# Nanobody edits against an orphan protein from Gammaproteobacteria

Target, possibly one domain of the protein: MNASQPLPDHQKLTVTYRVEPGCLGPQGIDYVDAFCAFAQEQVVDLDADFIHWNIIPRSNKTLAEMEYRVAKKQLTHDKADKYLQVFGKSLDEFEDHIMGESVALIERFFNR

Starting nanobody, numbered sequentially along the chain: EVQLVESGGGLVQAGGSLRLSCVASGIIIEDNLMAWYRQPPGNERDWVATIIGDRTLYADSVKGRFTVSRDNAKNTLYLQMNSLEPEDTATYYCWDLINDIWGQGTLVTVSS

Structure prediction before any mutation:
């Protein structure tokens, strides 16, 4: 397998991003399912050679906004950072990027 | 049960070479993110190299001198260490990121 080839699925990093309904405004609970479906379609090919995106509503506050897994095992933030470093990313920059992209996706969702 | 067993350490003169091995049981090395770390005497463990799929990453201090590889048929991870320097003296460990399993380590001593 060459550097330009996608990783096998079981080696990919599953990134779960849970969207707070309140981020979509006072009526966010009415939009969150549709937004997550929209966002999922927009990002499905982003870094797809090593990432599986899973964008879902945050159903309760005890669930973390960001969760990372490989082969069904949840990674700590330290391990997720070590994984991402192989692809030239740091976890802090990666999460900052996601936050910025989510704002842009929210704007696109409501202006479409 | 998952086990990682390192070997190949020893005493070598500066400028010399060694190849370390990490034999795994209970996991398939090819399917995992595997890494080498080292712990110099009296210090914390430092990252050395990582391999997943055909992708590798190296610490700046070893880049160009060390090569991580694997033999899938033997389920063995390797670290080829060339142009060794006294500061490479450490106990070397292999690590499976996904299962969070460490080997027992193999001591490398580089004399001047």
């Amino acid at each position: 397998m060459n550097a330009s080839q996608p990783l096998p699925d079981h080696q990919k990093l599953t990134v779960t991003y849970r969207v707070e309904p309140g981020c979509l405004g006072p009526q966010g609970i009415d939009y969150v399912d549709a937004f997550c479906a929209f966002a999922q379609e927009q990002v499905v090919d982003l870094d797809a050679d090593f990432i599986h995106w899973n964008i879902i509503p945050r159903s309760n506050k005890t669930l973390a906004e960001m969760e990372y897994r490989v082969a069904k095992k949840q990674l700590t933030h330290d391990k997720a950072d070590k994984y991402l470093q192989v692809f030239g990313k740091s976890l802090d920059e990666f999460e900052d990027h996601i936050m910025g992209e989510s704002v842009a996706l929210i704007e696109r969702f409501f202006n479409r | 049960e998952v086990q990682l067993v390192e070997s190949g350490g020893g005493l070598v003169q500066a400028g010399g070479s060694l190849r370390l091995s990490c034999v795994a049981s209970g996991i398939i090395i090819e399917d995992n993110l595997m890494a080498w770390y080292r712990q110099p005497p009296g210090n914390e463990r430092d990252w050395v190299a990582t391999i997943i799929g055909d992708r590798t990453l190296y610490a700046d201090s070893v880049k160009g001198r060390f090569t991580v590889s694997r033999d899938n048929a033997k389920n063995t991870l390797y670290l080829q260490m060339n142009s060794l320097e006294p500061e490479d003296t450490a106990t070397y460990y292999c690590w499976d990121l996904i299962n969070d399993i460490w080997g027992q380590g193999t001591l490398v001593t580089v004399s001047s």

All structures and outcomes here were predicted, with no input from measured binding data.

## Proline in place of Leu57

The nanobody's Leu57, in CDR2, rested against the target's Gln85 and Val86. The proline mutant was predicted to keep the affinity of the baseline, the best design so far, which stayed unchanged. Proline retained only Val86, and the nanobody's Ile98 lost touch with the target's Lys73. Neither lost contact seemed essential.

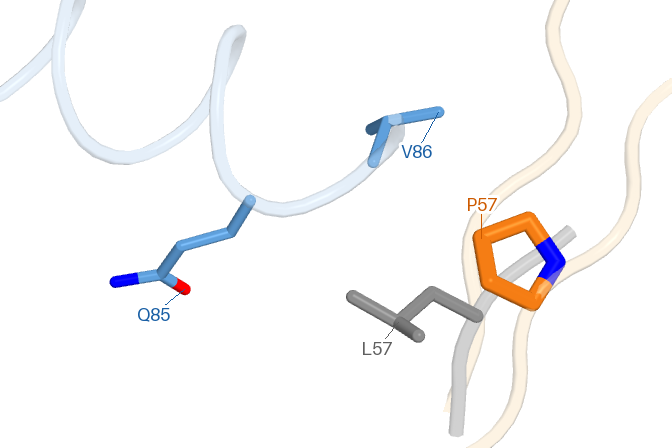
Proline (orange) in place of Leu57 (gray), beside the target's Gln85 and Val86 (blue). Here and below, any dashes link polar atoms that lie close in one sampled model; a bond that most other predictions lack is treated as absent in the text.

## Isoleucine in place of Leu33

Leu33, in CDR1, lay against the target's Tyr83. Checked in silico, isoleucine looked like a wash and was not kept. It touched both Tyr83 and the target's Val70, while the nanobody's Ile52 traded the target's Gln11 for Val86. The two hydrophobic isomers apparently served equally well.

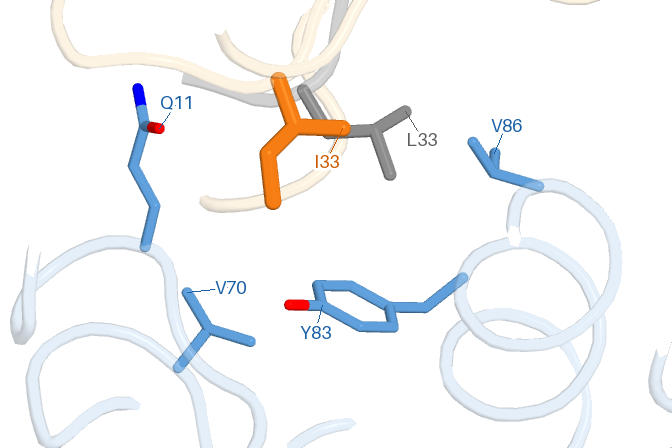
Isoleucine in place of Leu33, with the target's Val70 and Tyr83.

## Aspartate in place of Ile98

Ile98, in CDR3, touched the target's Val70 and Lys73. When aspartate was introduced, predicted binding declined, and the edit was dropped. The nanobody could not be placed reliably, perhaps because a carboxylate is a poor partner for valine, even with a lysine nearby.

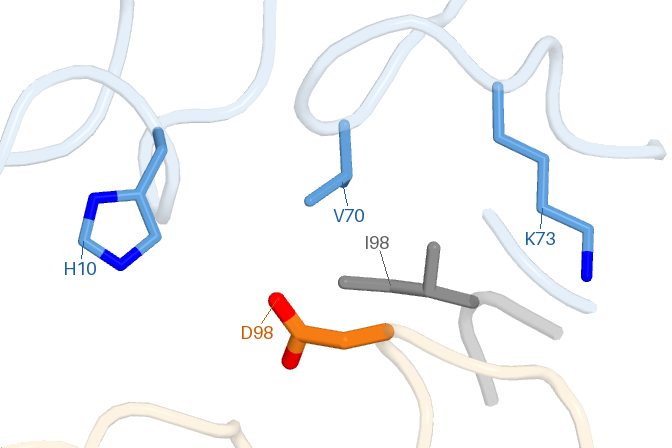
Aspartate in place of Ile98, with the target's Val70 and Lys73.

## Valine in place of Arg55

Arg55, in CDR2, met the target through a salt bridge to Asp49, a hydrogen bond to the Gln5 backbone and contact with Phe87. The valine mutant was expected to match the baseline's affinity and was not adopted. Valine lost both polar links but lay against the target's Val86 and Phe87, so hydrophobic contact may have compensated.

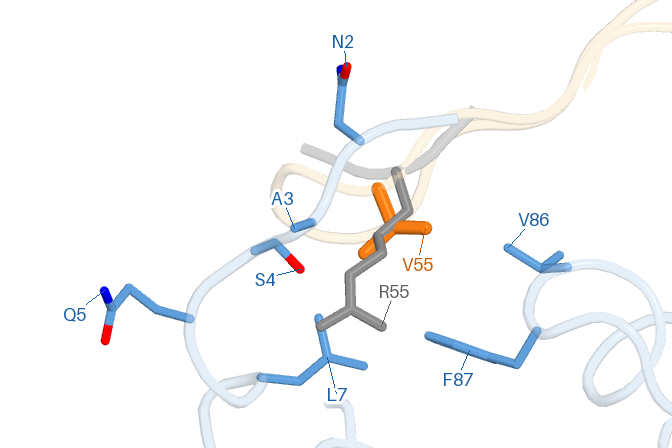
Valine in place of Arg55, with the target's Gln5, Val86 and Phe87.

## Lysine in place of Leu33, asparagine in place of Asp54

Leu33 touched the target's Tyr83, while Asp54, in CDR2, had no steady partner. In silico, the pair looked like a large downgrade and was discarded. No trustworthy binding arrangement emerged. Burying lysine's charge in a hydrophobic site was a plausible cause, but neither edit was tested alone.

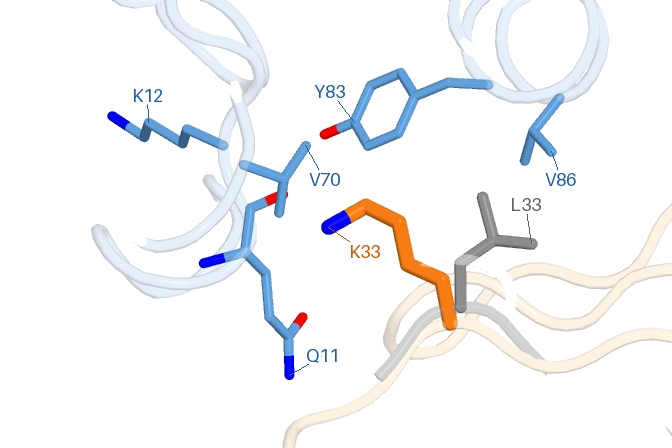
Lysine in place of Leu33, overlaid on the baseline's pose near the target's Val70 and Tyr83.

## Lysine in place of Arg55

Arg55 still engaged the target's Gln5, Asp49 and Phe87. With lysine introduced, modelled binding held steady, and the baseline stood. Lysine kept Phe87 and hydrogen-bonded to the target's Ser4 but formed no salt bridge, again suggesting that the link to Asp49 was replaceable.

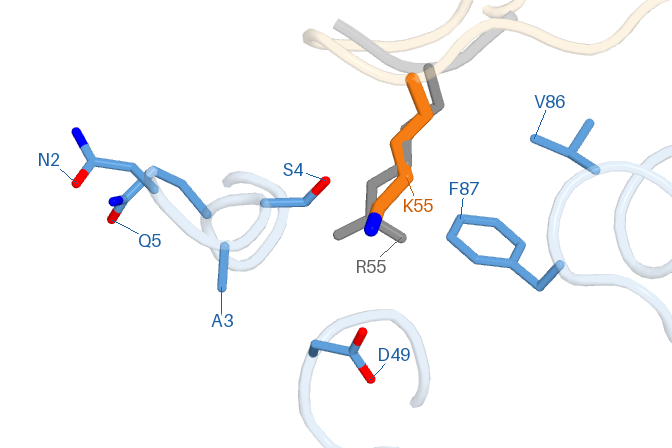
Lysine in place of Arg55, with the target's Ser4, Asp49 and Phe87.

## Asparagine in place of Leu97

Leu97, in CDR3, sat against the target's Leu75 and Lys79. The asparagine mutant was predicted to lose much of its affinity and was dropped. Its position on the target became uncertain. A short polar amide probably could not replace leucine against Leu75 and the hydrocarbon stem of Lys79.

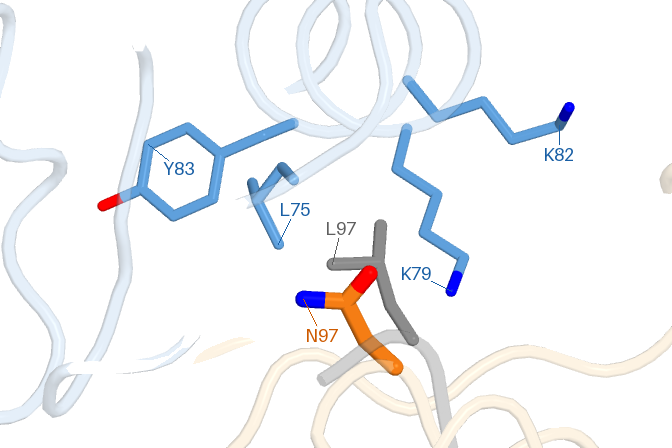
Asparagine in place of Leu97, overlaid on the baseline's pose near the target's Leu75 and Lys79.

## Glutamine in place of Leu57

Leu57 touched the target's helical residues Gln85 and Val86. Checked in silico, glutamine looked like an upgrade, and this mutant became the baseline. It kept Val86 and added a hydrogen bond to the Gln85 backbone. That bond, which neither leucine nor proline had made, may have explained the gain.

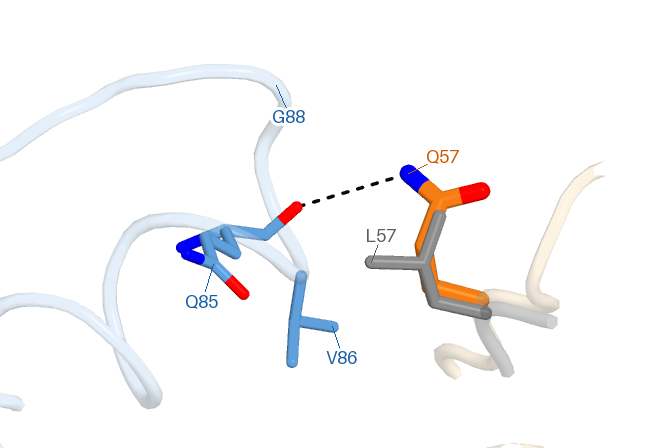
Glutamine in place of Leu57, with the target's Gln85 and Val86.

## Aspartate in place of Ile98, with Gln57 present

Ile98 still touched the target's Val70 and Lys73. When aspartate entered this baseline, predicted binding fell steeply, so isoleucine stayed. Aspartate only grazed those residues. The nanobody's Glu30 also lost its backbone hydrogen bond to the target's Gln11, and Leu97 lost the target's Lys82. Removing hydrophobic contact here seemed to loosen the wider interface.

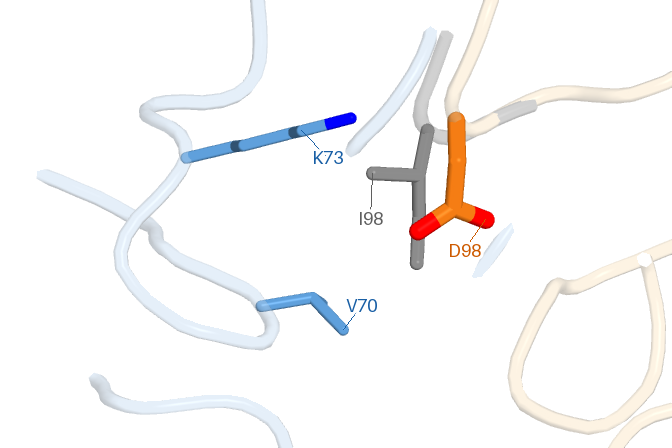
Aspartate in place of Ile98 in the Gln57 design, with the target's Val70 and Lys73.

## Phenylalanine in place of Gly53, alanine in place of Asp100

The backbone of Gly53, in CDR2, hydrogen-bonded to the target's Gln11, and Asp100, in CDR3, formed a salt bridge with the target's Lys79. The double mutant was expected to bind far more weakly and was discarded. It had no dependable placement. Crowding by the ring, loss of the salt bridge or both could have been responsible.

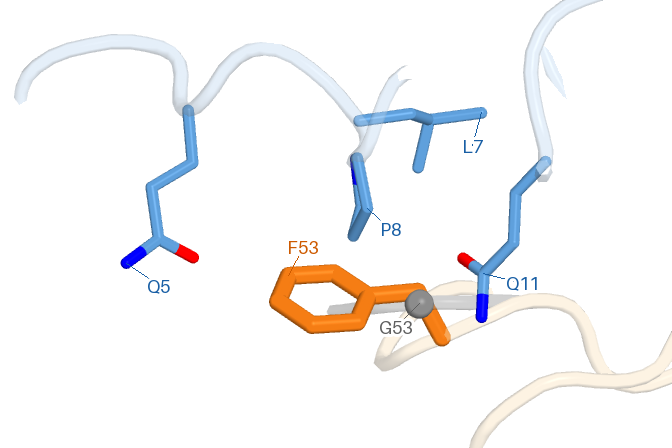
Phenylalanine in place of Gly53, with the target's Leu7, Pro8 and Gln11.

## Proline in place of Gly53

Gly53 reached the target's Gln11 through its backbone. In silico, proline looked like a severe downgrade and was not kept. The complex could not be modelled with confidence. Proline lacks a backbone NH and restricts loop shape, and the site may need glycine's small size or flexibility, which phenylalanine also lacks.

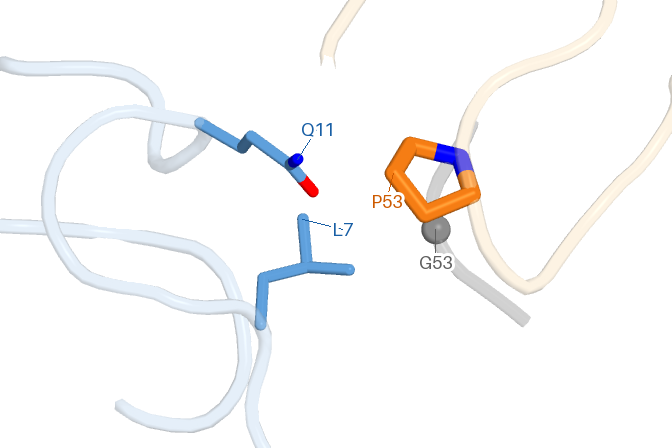
Proline in place of Gly53, with the target's Leu7 and Gln11.

## Tyrosine in place of Arg55

In this baseline, Arg55 paired with the target's Asp49 and touched Phe87. When tyrosine was introduced, predicted binding improved, and the edit was carried forward. Tyrosine lay against the target's Ser4, Leu7 and Phe87 and hydrogen-bonded to the Gln5 backbone. Its broad ring probably covered this patch better than arginine, lysine or valine had.

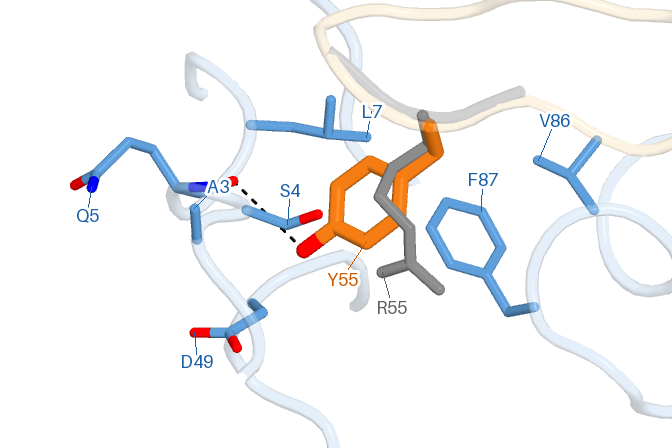
Tyrosine in place of Arg55, with the target's Ser4, Gln5, Leu7 and Phe87.

## Serine in place of Tyr55, alanine in place of Gln57

Tyr55 engaged the target's Ser4, Gln5, Leu7 and Phe87, and Gln57 engaged its Gln85 and Val86. The mutant was predicted to lose a great deal of affinity and was dropped. Serine reached only Phe87, and alanine only Val86. The nanobody's Ile52, Trp95 and Leu97 each shed a contact too. The smaller side chains likely left gaps, though their separate effects were unresolved.

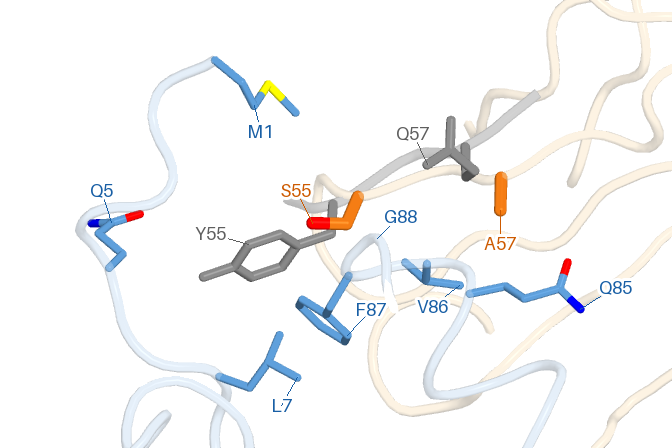
Serine in place of Tyr55 and alanine in place of Gln57, with the target's Leu7, Gln85, Val86 and Phe87.

## Leucine in place of both Ile52 and Ile98

Ile52, in CDR2, touched the target's Leu7, Gln11 and Tyr83, and Ile98 touched its Val70 and Lys73. Checked in silico, the pair looked like an upgrade and joined the baseline. Leu52 added the target's Phe87 to the existing contacts. Leu98 kept Val70 and made a backbone hydrogen bond to Lys73, while neighboring Leu97 gained Tyr83. Branching farther from the backbone may have improved the fit, but neither edit could be credited alone.

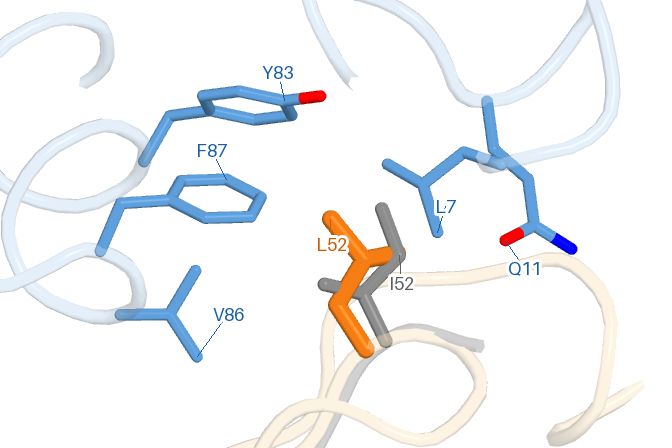
Leucine in place of Ile52, with the target's Leu7, Gln11, Tyr83 and Phe87.

## Serine in place of Tyr55

Tyr55 now rested against the target's Ser4, Leu7 and Phe87. With serine introduced, computed binding declined sharply, and tyrosine stayed. Serine merely brushed the target's Val86 and Phe87. The nanobody's framework Trp47 lost the target's Gln85, and Leu97 lost Lys82 and Tyr83. Serine presumably offered too little nonpolar surface, whereas valine, although small, had matched arginine.

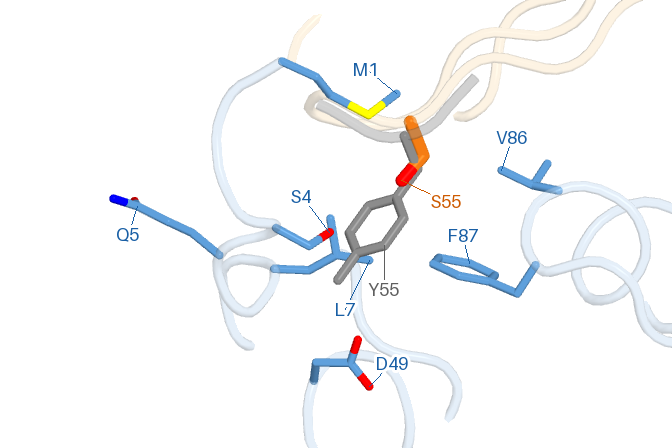
Serine in place of Tyr55, with the target's Leu7, Val86 and Phe87.

## Arginine in place of Tyr55

This edit restored the starting residue where Tyr55 touched the target's Ser4, Leu7 and Phe87. The mutant was predicted to lose affinity and was not kept. Arginine regained its links to the target's Asp49 and Gln5 backbone and touched Ala3, Leu7, Val86 and Phe87, while the nanobody's Trp47 lost Gln85. Contacts alone did not explain the decline; arginine's flexibility or the cost of burying its charge may have contributed.

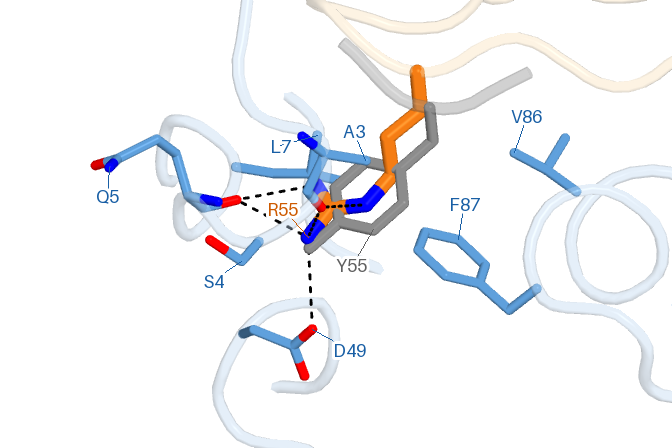
Arginine in place of Tyr55, with the target's Gln5, Leu7, Asp49 and Phe87.

## The final design

The best design overall carried Leu52, Tyr55, Gln57 and Leu98. It was predicted to bind far better than the starting nanobody, with moderate confidence in the modelled interface.

Final sequence: EVQLVESGGGLVQAGGSLRLSCVASGIIIEDNLMAWYRQPPGNERDWVATILGDYTQYADSVKGRFTVSRDNAKNTLYLQMNSLEPEDTATYYCWDLLNDIWGQGTLVTVSS

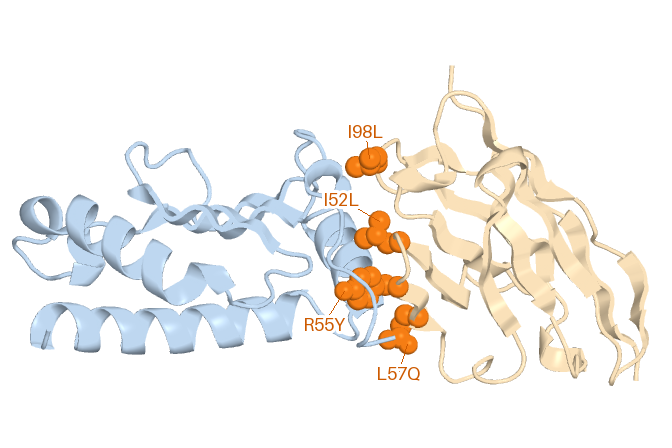
The final complex, with the target pale blue, the nanobody pale orange and the changed side chains as orange spheres.

## What the target wants from a binder

The predictions favored hydrophobic coverage of the target's helical Tyr83, Val86 and Phe87, and of its loop residues Leu7, Val70 and Leu75. In CDR2, that meant tyrosine at 55 and leucine at 52, the latter tested only together with Leu98. Glutamine was preferred at 57, although its hydrogen bond was absent from the final model. In CDR3, positions 97 and 98 suited aliphatic side chains, and in CDR1, position 33 took leucine or isoleucine.

The nanobody's Glu30 backbone and Asp31 supplied hydrogen bonds to the target's Gln11 and His10, while Trp95 and Asp100 met its Lys82 and Lys79. None of these was edited alone.

The predictions argued against serine at 55, asparagine at 97, aspartate at 98 and proline at 53, where glycine was the safest choice. Lysine at 33, phenylalanine at 53 and alanine at 100 were suspect, but were tested only in double mutants. A salt bridge to the target's Asp49 was not worth giving up the tyrosine.